Biochemist: The target is the YjcQ protein from Bacillota.

Target sequence: MDNFKIIYKILKTLEKAMDYDEFDARLISAETLGVSQNRWEAIMVMLQDEGYIEGISYVKSMGMRGVKLIDLKITLKGLEYLEENSFMKKAANLAKGIADLIP

Starting minibinder: QSFYEYFLSQGLGPILELAKPAYKKLNPDEEEDEEEINEDVAFLLEIIKLDDPKLFKKLAKKAAQ

Predicted structure:
Amino acid sequence: MDNFKIIYKILKTLEKAMDYDEFDARLISAETLGVSQNRWEAIMVMLQDEGYIEGISYVKSMGMRGVKLIDLKITLKGLEYLEENSFMKKAANLAKGIADLIP
Amino acid sequence: QSFYEYFLSQGLGPILELAKPAYKKLNPDEEEDEEEINEDVAFLLEIIKLDDPKLFKKLAKKAAQ
């Protein structure tokens, strides 16, 4: 699985979630993204450390470990990443190409 | 599980099969094997679904007809 596709899906999902009061975190769970829990947690920590998201807490103590979602949000830096990334442009072009093939 | 396999499990095979030739037409110089194409197409379809779910549903329905 391509890590940058996983990152893009996380950030895009959080960007769309800005329109709503509540967010279903299962939409970007490790299971939904098709990655191990350890990889998902590493990606989430990395995204927060680099300033793309906020509102997570990483706990590693006796009998308790993992990422907790306190108030998960995308940051301005995360929005800039989505804007500069070519995936959305490629997706839009594909949608148009599909529509052109349908009679 | 990959994006492609997940997408097939959701009954979205028809839009995947329509999307592959559209993808190849848009990316004629890409040197990708079939598994890479399947994964890239499935990923882009997921982005369409996230960005415009009404458009995605319309396209998926027409692809199945």

Structural biologist: All the structures and binding outcomes here are computed from models of the complex, not measured.

Biochemist: The binder's Ala19, in helix 2, touches the target's Ile98. Is predicted binding gained or reduced with A19M?

Structural biologist: Reduced. Methionine adds a contact with target Leu94, but binder Leu18 and Ala22 lose contacts nearby. The longer side chain may prop helix 2 away.

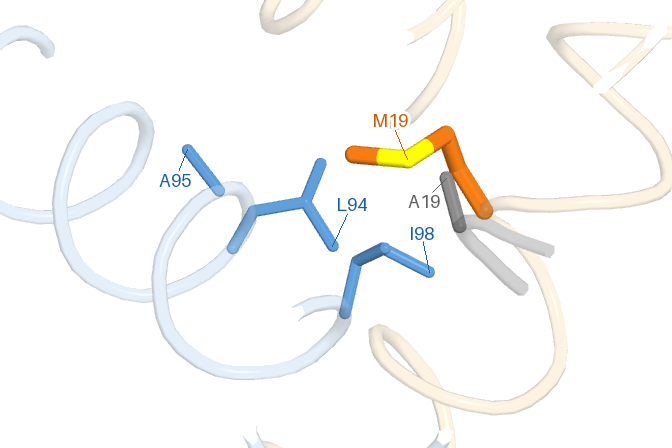
A19M beside target Leu94, Ala95 and Ile98, with the old side chain gray, the new one orange and target residues blue. The close-ups each come from a single predicted structure, whose polar contacts are dashed; only those that persist from model to model count as bonds in the text.

Biochemist: Binder Leu26 rests against target Asn93. With L26Q, how would the design fare?

Structural biologist: Likely better, so this variant becomes the reference, the best design so far. Glutamine keeps that contact and hydrogen-bonds to the backbone of target Asn93 and Leu94. A polar side chain probably suits this spot better than leucine.

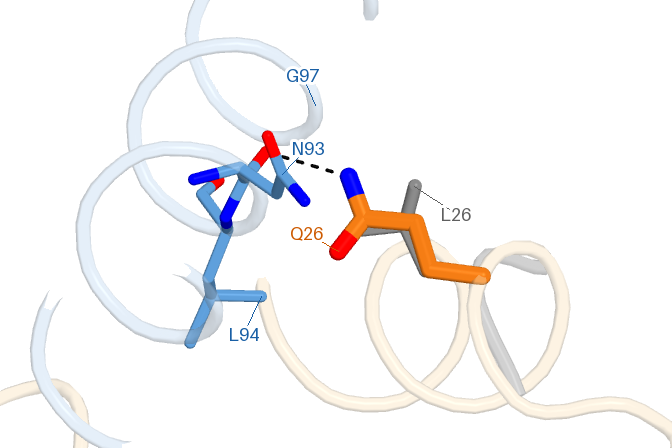
L26Q with target Asn93, Leu94 and Gly97.

Biochemist: Binder Lys25 has no lasting contact with the target. Verdict on K25E?

Structural biologist: Detrimental, by prediction. Glutamate makes none either, so contacts don't explain it. The charge reversal may matter.

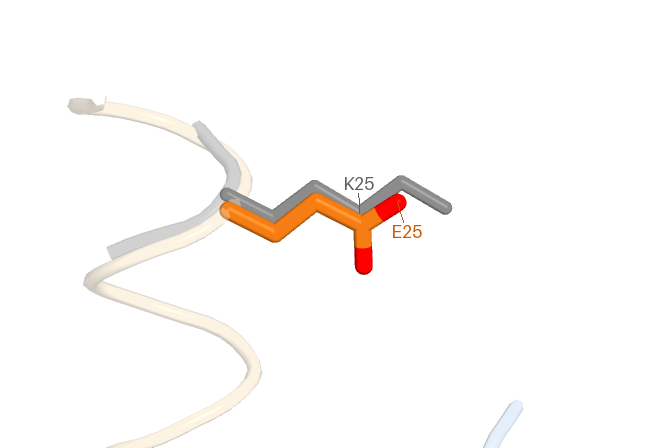
K25E, with no target residue near enough to draw.

Biochemist: In binder helix 3, Asp40 forms a salt bridge with target Lys5, and Ile47 sits against Tyr8, Met88 and Ala91. Should D40E/I47W bind worse than the reference?

Structural biologist: Yes, far worse in the prediction, and the binder has no reliable placement. Tryptophan may be too bulky between those target helices, but I can't separate its effect from the glutamate's.

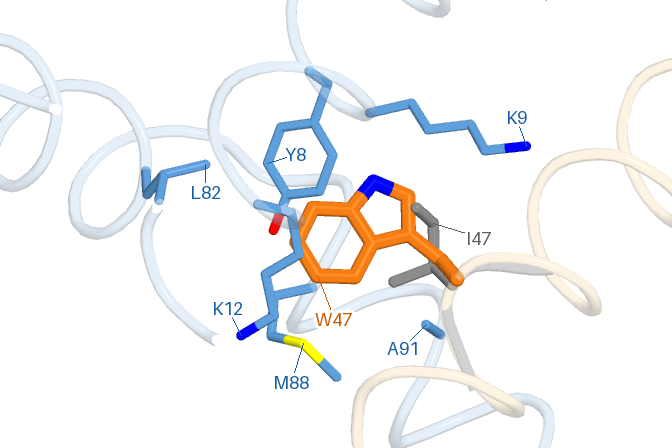
I47W laid onto the reference pose, with target Tyr8, Lys9, Lys12, Leu82, Met88 and Ala91.

Biochemist: Binder Pro21 grazes target Leu101, while binder Glu46 lies against Lys9 and forms a salt bridge with it. Does P21I/E46D gain or lose predicted binding?

Structural biologist: It gains, and both substitutions carry forward. Ile21 settles against Leu101 and Asp46 keeps the Lys9 contacts, though binder Leu45 slips off Leu94. Added hydrophobic contact or a steadier helix without proline could help, but neither substitution can be credited alone.

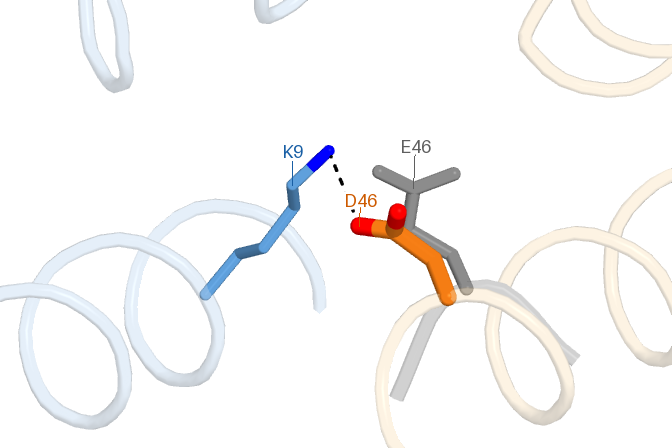
E46D with target Lys9.

Biochemist: Binder Asp51 touches target Lys12 and Met88, with a salt bridge to Lys12 and a backbone hydrogen bond to Lys16. How would D51W compare with the reference?

Structural biologist: Likely far worse. Of those contacts, tryptophan keeps only Met88. Binder Leu50 picks up a backbone bond to Lys16, but that apparently can't replace an acid among these lysines.

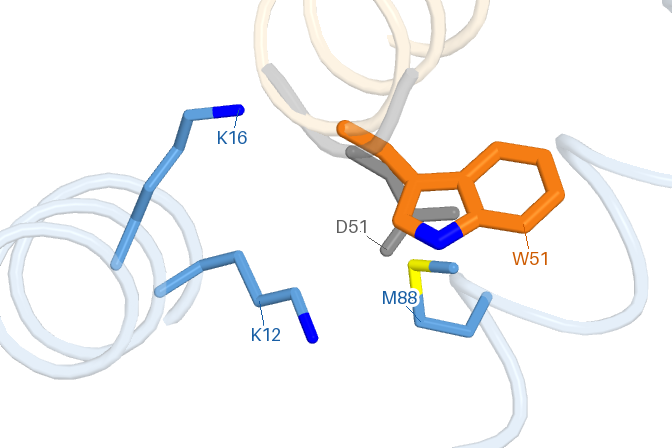
D51W with target Lys12, Lys16 and Met88.

Biochemist: Binder Gln26 now touches target Asn93 and hydrogen-bonds to its backbone. What is the call on Q26K?

Structural biologist: Neutral in the model, so glutamine stays. Lysine only brushes Asn93, and binder Leu45 regains Leu94. The hydrogen bond seems dispensable, so the earlier gain may owe more to swapping leucine for something polar.

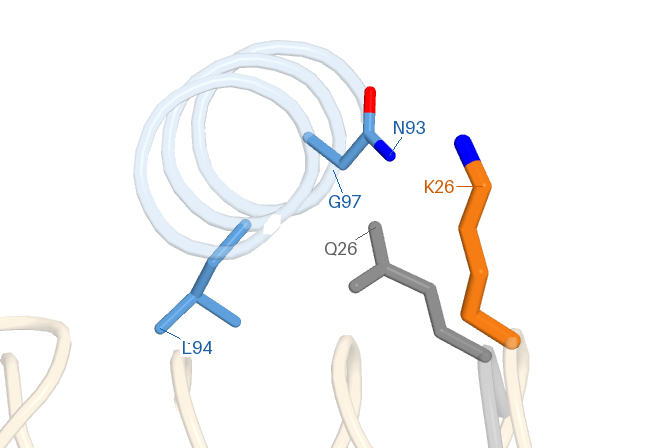
Q26K with target Asn93, Leu94 and Gly97.

Biochemist: Binder Ile47 contacts target Tyr8, Met88 and Ala91. Would you expect I47A to bind worse than the reference?

Structural biologist: Yes, much worse. Alanine reaches only Tyr8, and binder Asp51 also loses Met88. The small side chain probably leaves a hydrophobic hollow unfilled.

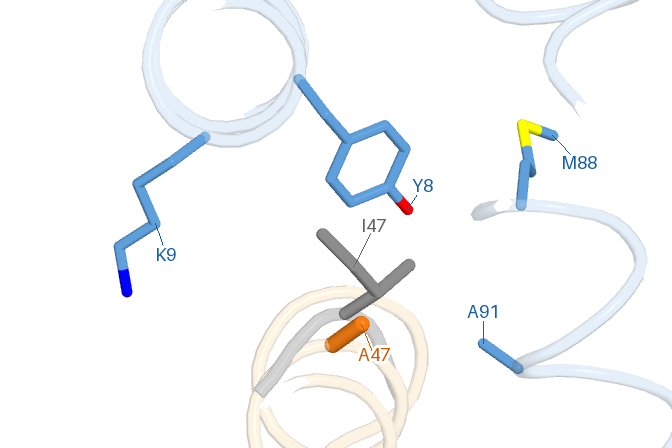
I47A with target Tyr8, Lys9, Met88 and Ala91.

Biochemist: Binder Phe43 nestles against target Lys5, Tyr8 and Phe87, and binder Leu44 against Lys90, Ala91 and Leu94. Is computed binding raised or lowered with F43E/L44V?

Structural biologist: Sharply lowered. Glu43 forms a salt bridge with Lys5 as binder Asp40 loses its own, and it gives up both aromatic partners. Val44 falls short of Ala91. Lost hydrophobic packing is the likely cause, though either substitution could dominate.

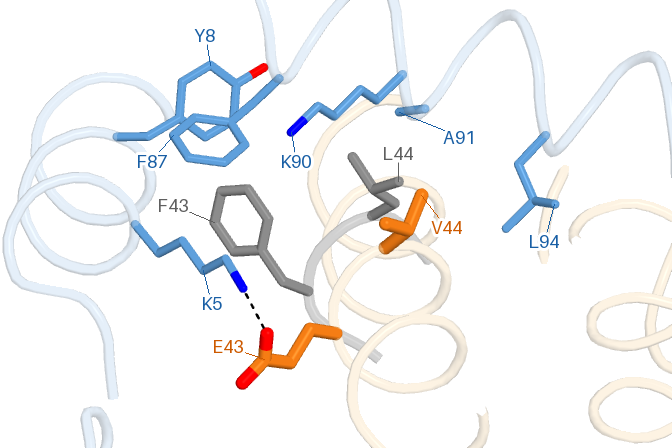
F43E/L44V with target Lys5, Tyr8, Phe87, Lys90, Ala91 and Leu94.

Biochemist: In the current reference, binder Lys25 skims target Leu101. Were it to carry K25R, how would it do?

Structural biologist: Likely on par, and lysine stays. Arginine is just as marginal against Leu101. Given the glutamate result, positive charge may be preferred here.

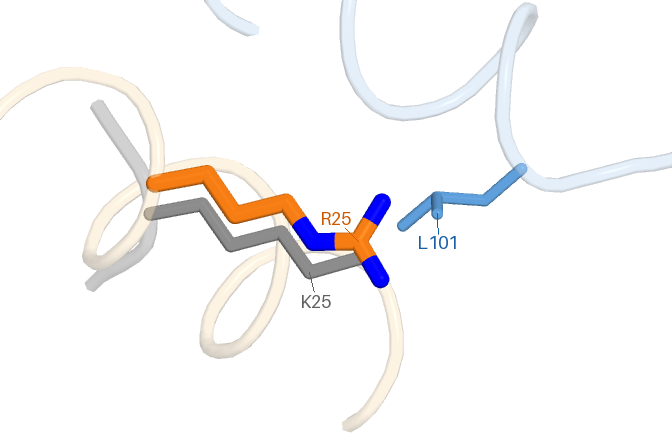
K25R with target Leu101.

Biochemist: Binder Glu39 has no stable partner on the target, and binder Asp40 pairs with target Lys5. Verdict on E39V/D40I?

Structural biologist: Predicted to be strongly detrimental. Both new residues meet target Phe87, Ile40 also reaches Ala91 and Leu94, and the binder shifts. The salt bridge is gone, and helix 2 loses contacts with Leu94 and Ile98. Together, these hydrophobic replacements may draw the binder into a poorer fit.

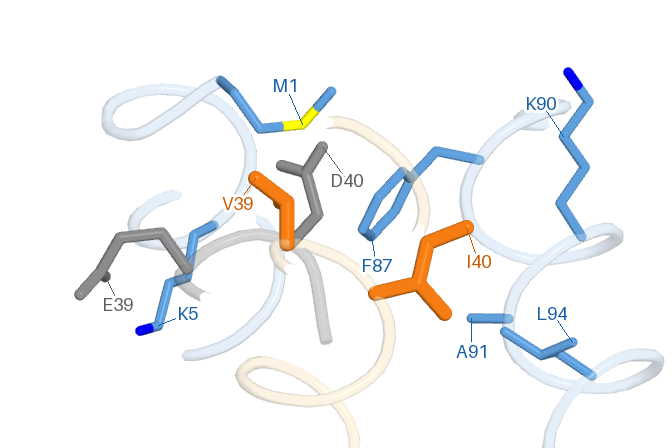
E39V/D40I with target Met1, Lys5, Phe87, Lys90, Ala91 and Leu94.

Biochemist: Back to binder Ile47, against target Tyr8, Met88 and Ala91. Should I47M bind worse than the reference?

Structural biologist: No, it is predicted to bind better and becomes the reference. Methionine keeps Tyr8 and Met88 and trades Ala91 for Lys9, while binder Phe3 gains Lys5. A flexible, unbranched chain probably fits this space more comfortably.

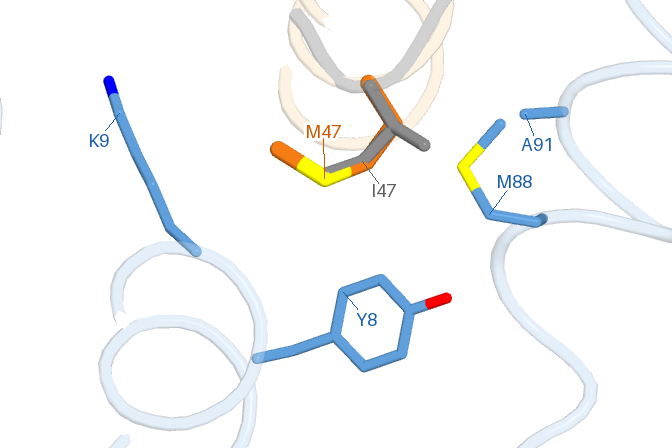
I47M with target Tyr8, Lys9, Met88 and Ala91.

Biochemist: Pro28, in a binder loop, makes no consistent target contact. Is predicted binding gained or reduced with P28D?

Structural biologist: Neither; it's about the same, so proline stays. Aspartate also finds no partner, presumably because the position lies outside the interface.

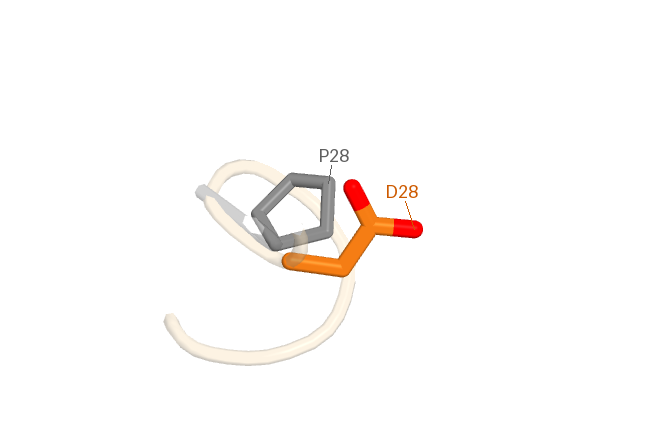
P28D, with no target residue within drawing range.

Biochemist: Binder Leu50 lies along target Lys12, Thr13 and Lys16. How would L50Y fare?

Structural biologist: Likely far worse than the reference. Tyrosine keeps Thr13 and Lys16, adding a backbone hydrogen bond to the latter, but loses Lys12. Binder Asp51 also loses packing with Lys12, and Phe3 with Lys5 and Lys9. The ring may disturb the fit along this whole target helix.

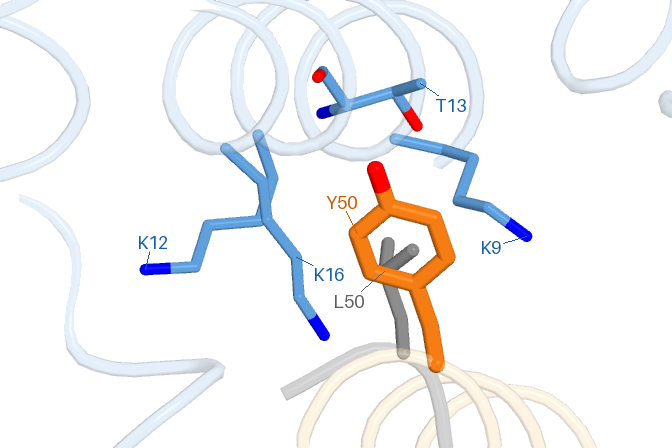
L50Y with target Lys9, Lys12, Thr13 and Lys16.

Biochemist: Binder Tyr23 just brushes target Leu94, and binder Glu39 now grazes Lys5. Your assessment of Y23N/E39R?

Structural biologist: Detrimental in the model. Asn23 stays marginal, Arg39 has no steady contact, and binder Phe3 loses Lys5. Arginine might repel that lysine, or the missing tyrosine might loosen the binder's fold; the contacts don't settle it.

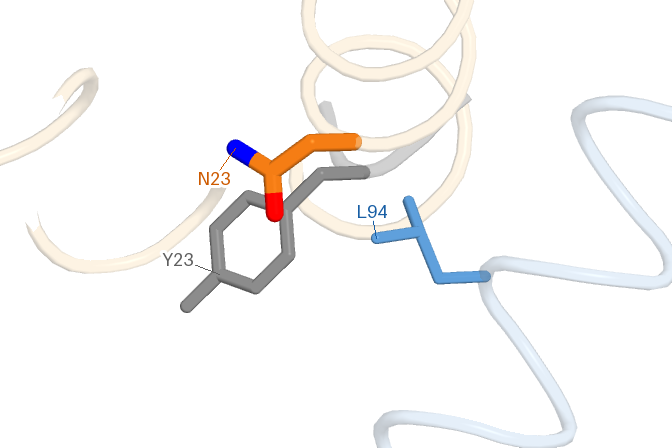
Y23N with target Leu94.

Biochemist: Binder Met47 touches target Tyr8, Lys9 and Met88. Is M47Y expected to bind worse than the reference?

Structural biologist: Yes, by a wide margin. Tyrosine keeps Met88 and reaches Lys12, Phe87 and Ala91, but abandons Tyr8 and Lys9. Binder Asp51 loses Met88. A rigid ring seems to fit badly here, which would also agree with the tryptophan variant.

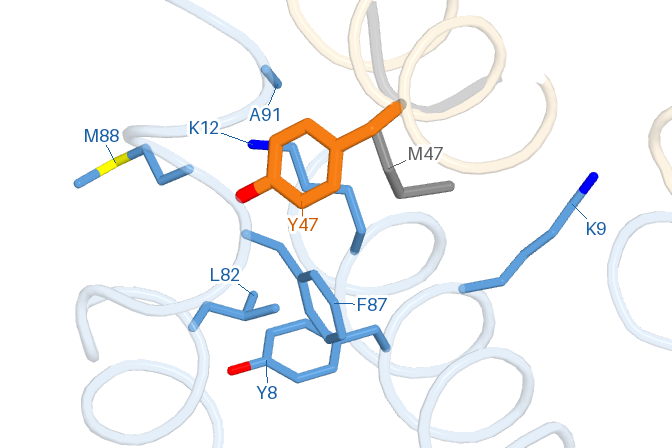
M47Y with target Tyr8, Lys9, Lys12, Leu82, Phe87, Met88 and Ala91.

Biochemist: Binder Leu45 lightly touches target Leu94 and Ile98. Does L45F strengthen or weaken predicted binding?

Structural biologist: It weakens it. Phenylalanine engages Ile98, but binder Ala22 loses that residue, and Phe3 loses Lys5 and Lys9. The extra bulk may displace neighboring contacts.

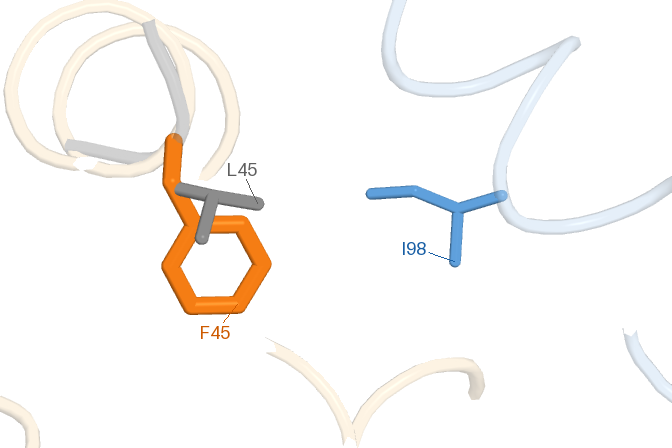
L45F with target Ile98.

Biochemist: Binder Ala19 now meets both Leu94 and Ile98 on the target. How would A19P compare with the reference?

Structural biologist: Likely level with it, so alanine stays. Proline holds only Ile98, and binder Leu59 loses Ala99, at no evident cost. Its compactness may be why it is tolerated where methionine is not.

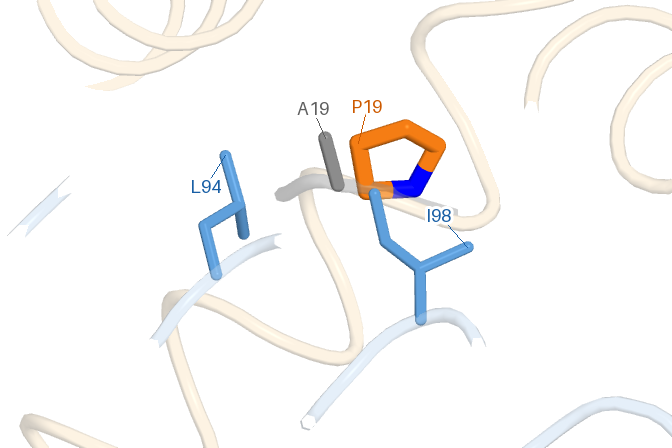
A19P with target Leu94 and Ile98.

Biochemist: Which design is best overall?

Structural biologist: The one carrying P21I/L26Q/E46D/I47M. It is predicted to bind far better than the starting design, with a confidently modeled interface.

Final sequence: QSFYEYFLSQGLGPILELAKIAYKKQNPDEEEDEEEINEDVAFLLDMIKLDDPKLFKKLAKKAAQ

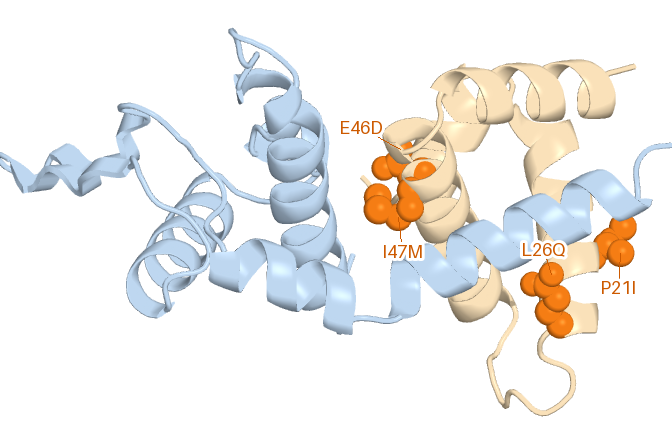
The final complex, with the target pale blue, the binder pale orange and side chains that differ from the start as orange spheres.

Biochemist: So what does this target want from a binder?

Structural biologist: The predictions favor a hydrophobic center on binder helix 3, flanked by acids. Phe43, Leu44, Met47 and Ile48 cover target Tyr8, Phe87, Met88, Ala91, Leu94 and Ala95. Position 47 is particular: methionine does best, isoleucine serves, and alanine and tyrosine fare far worse. Binder Asp40, Asp46 and Asp51 pair with target Lys5, Lys9 and Lys12, with Leu50 and Phe3 lying along the same lysine-rich stretch.

Binder helices 2 and 4 cover the target's hydrophobic end, around Ile98, Leu101 and Ile102. There the models favor a compact residue at 19, a polar one at 26 and probably a positive one at 25. Isoleucine at 21 is supported only together with Asp46.

They disfavor aromatic rings at 45, 47, 50 and 51, and variants that give up the acids or thin out the hydrophobic center. A new contact is not enough in itself, since several substitutions gain one while their neighbors lose others and predicted binding falls.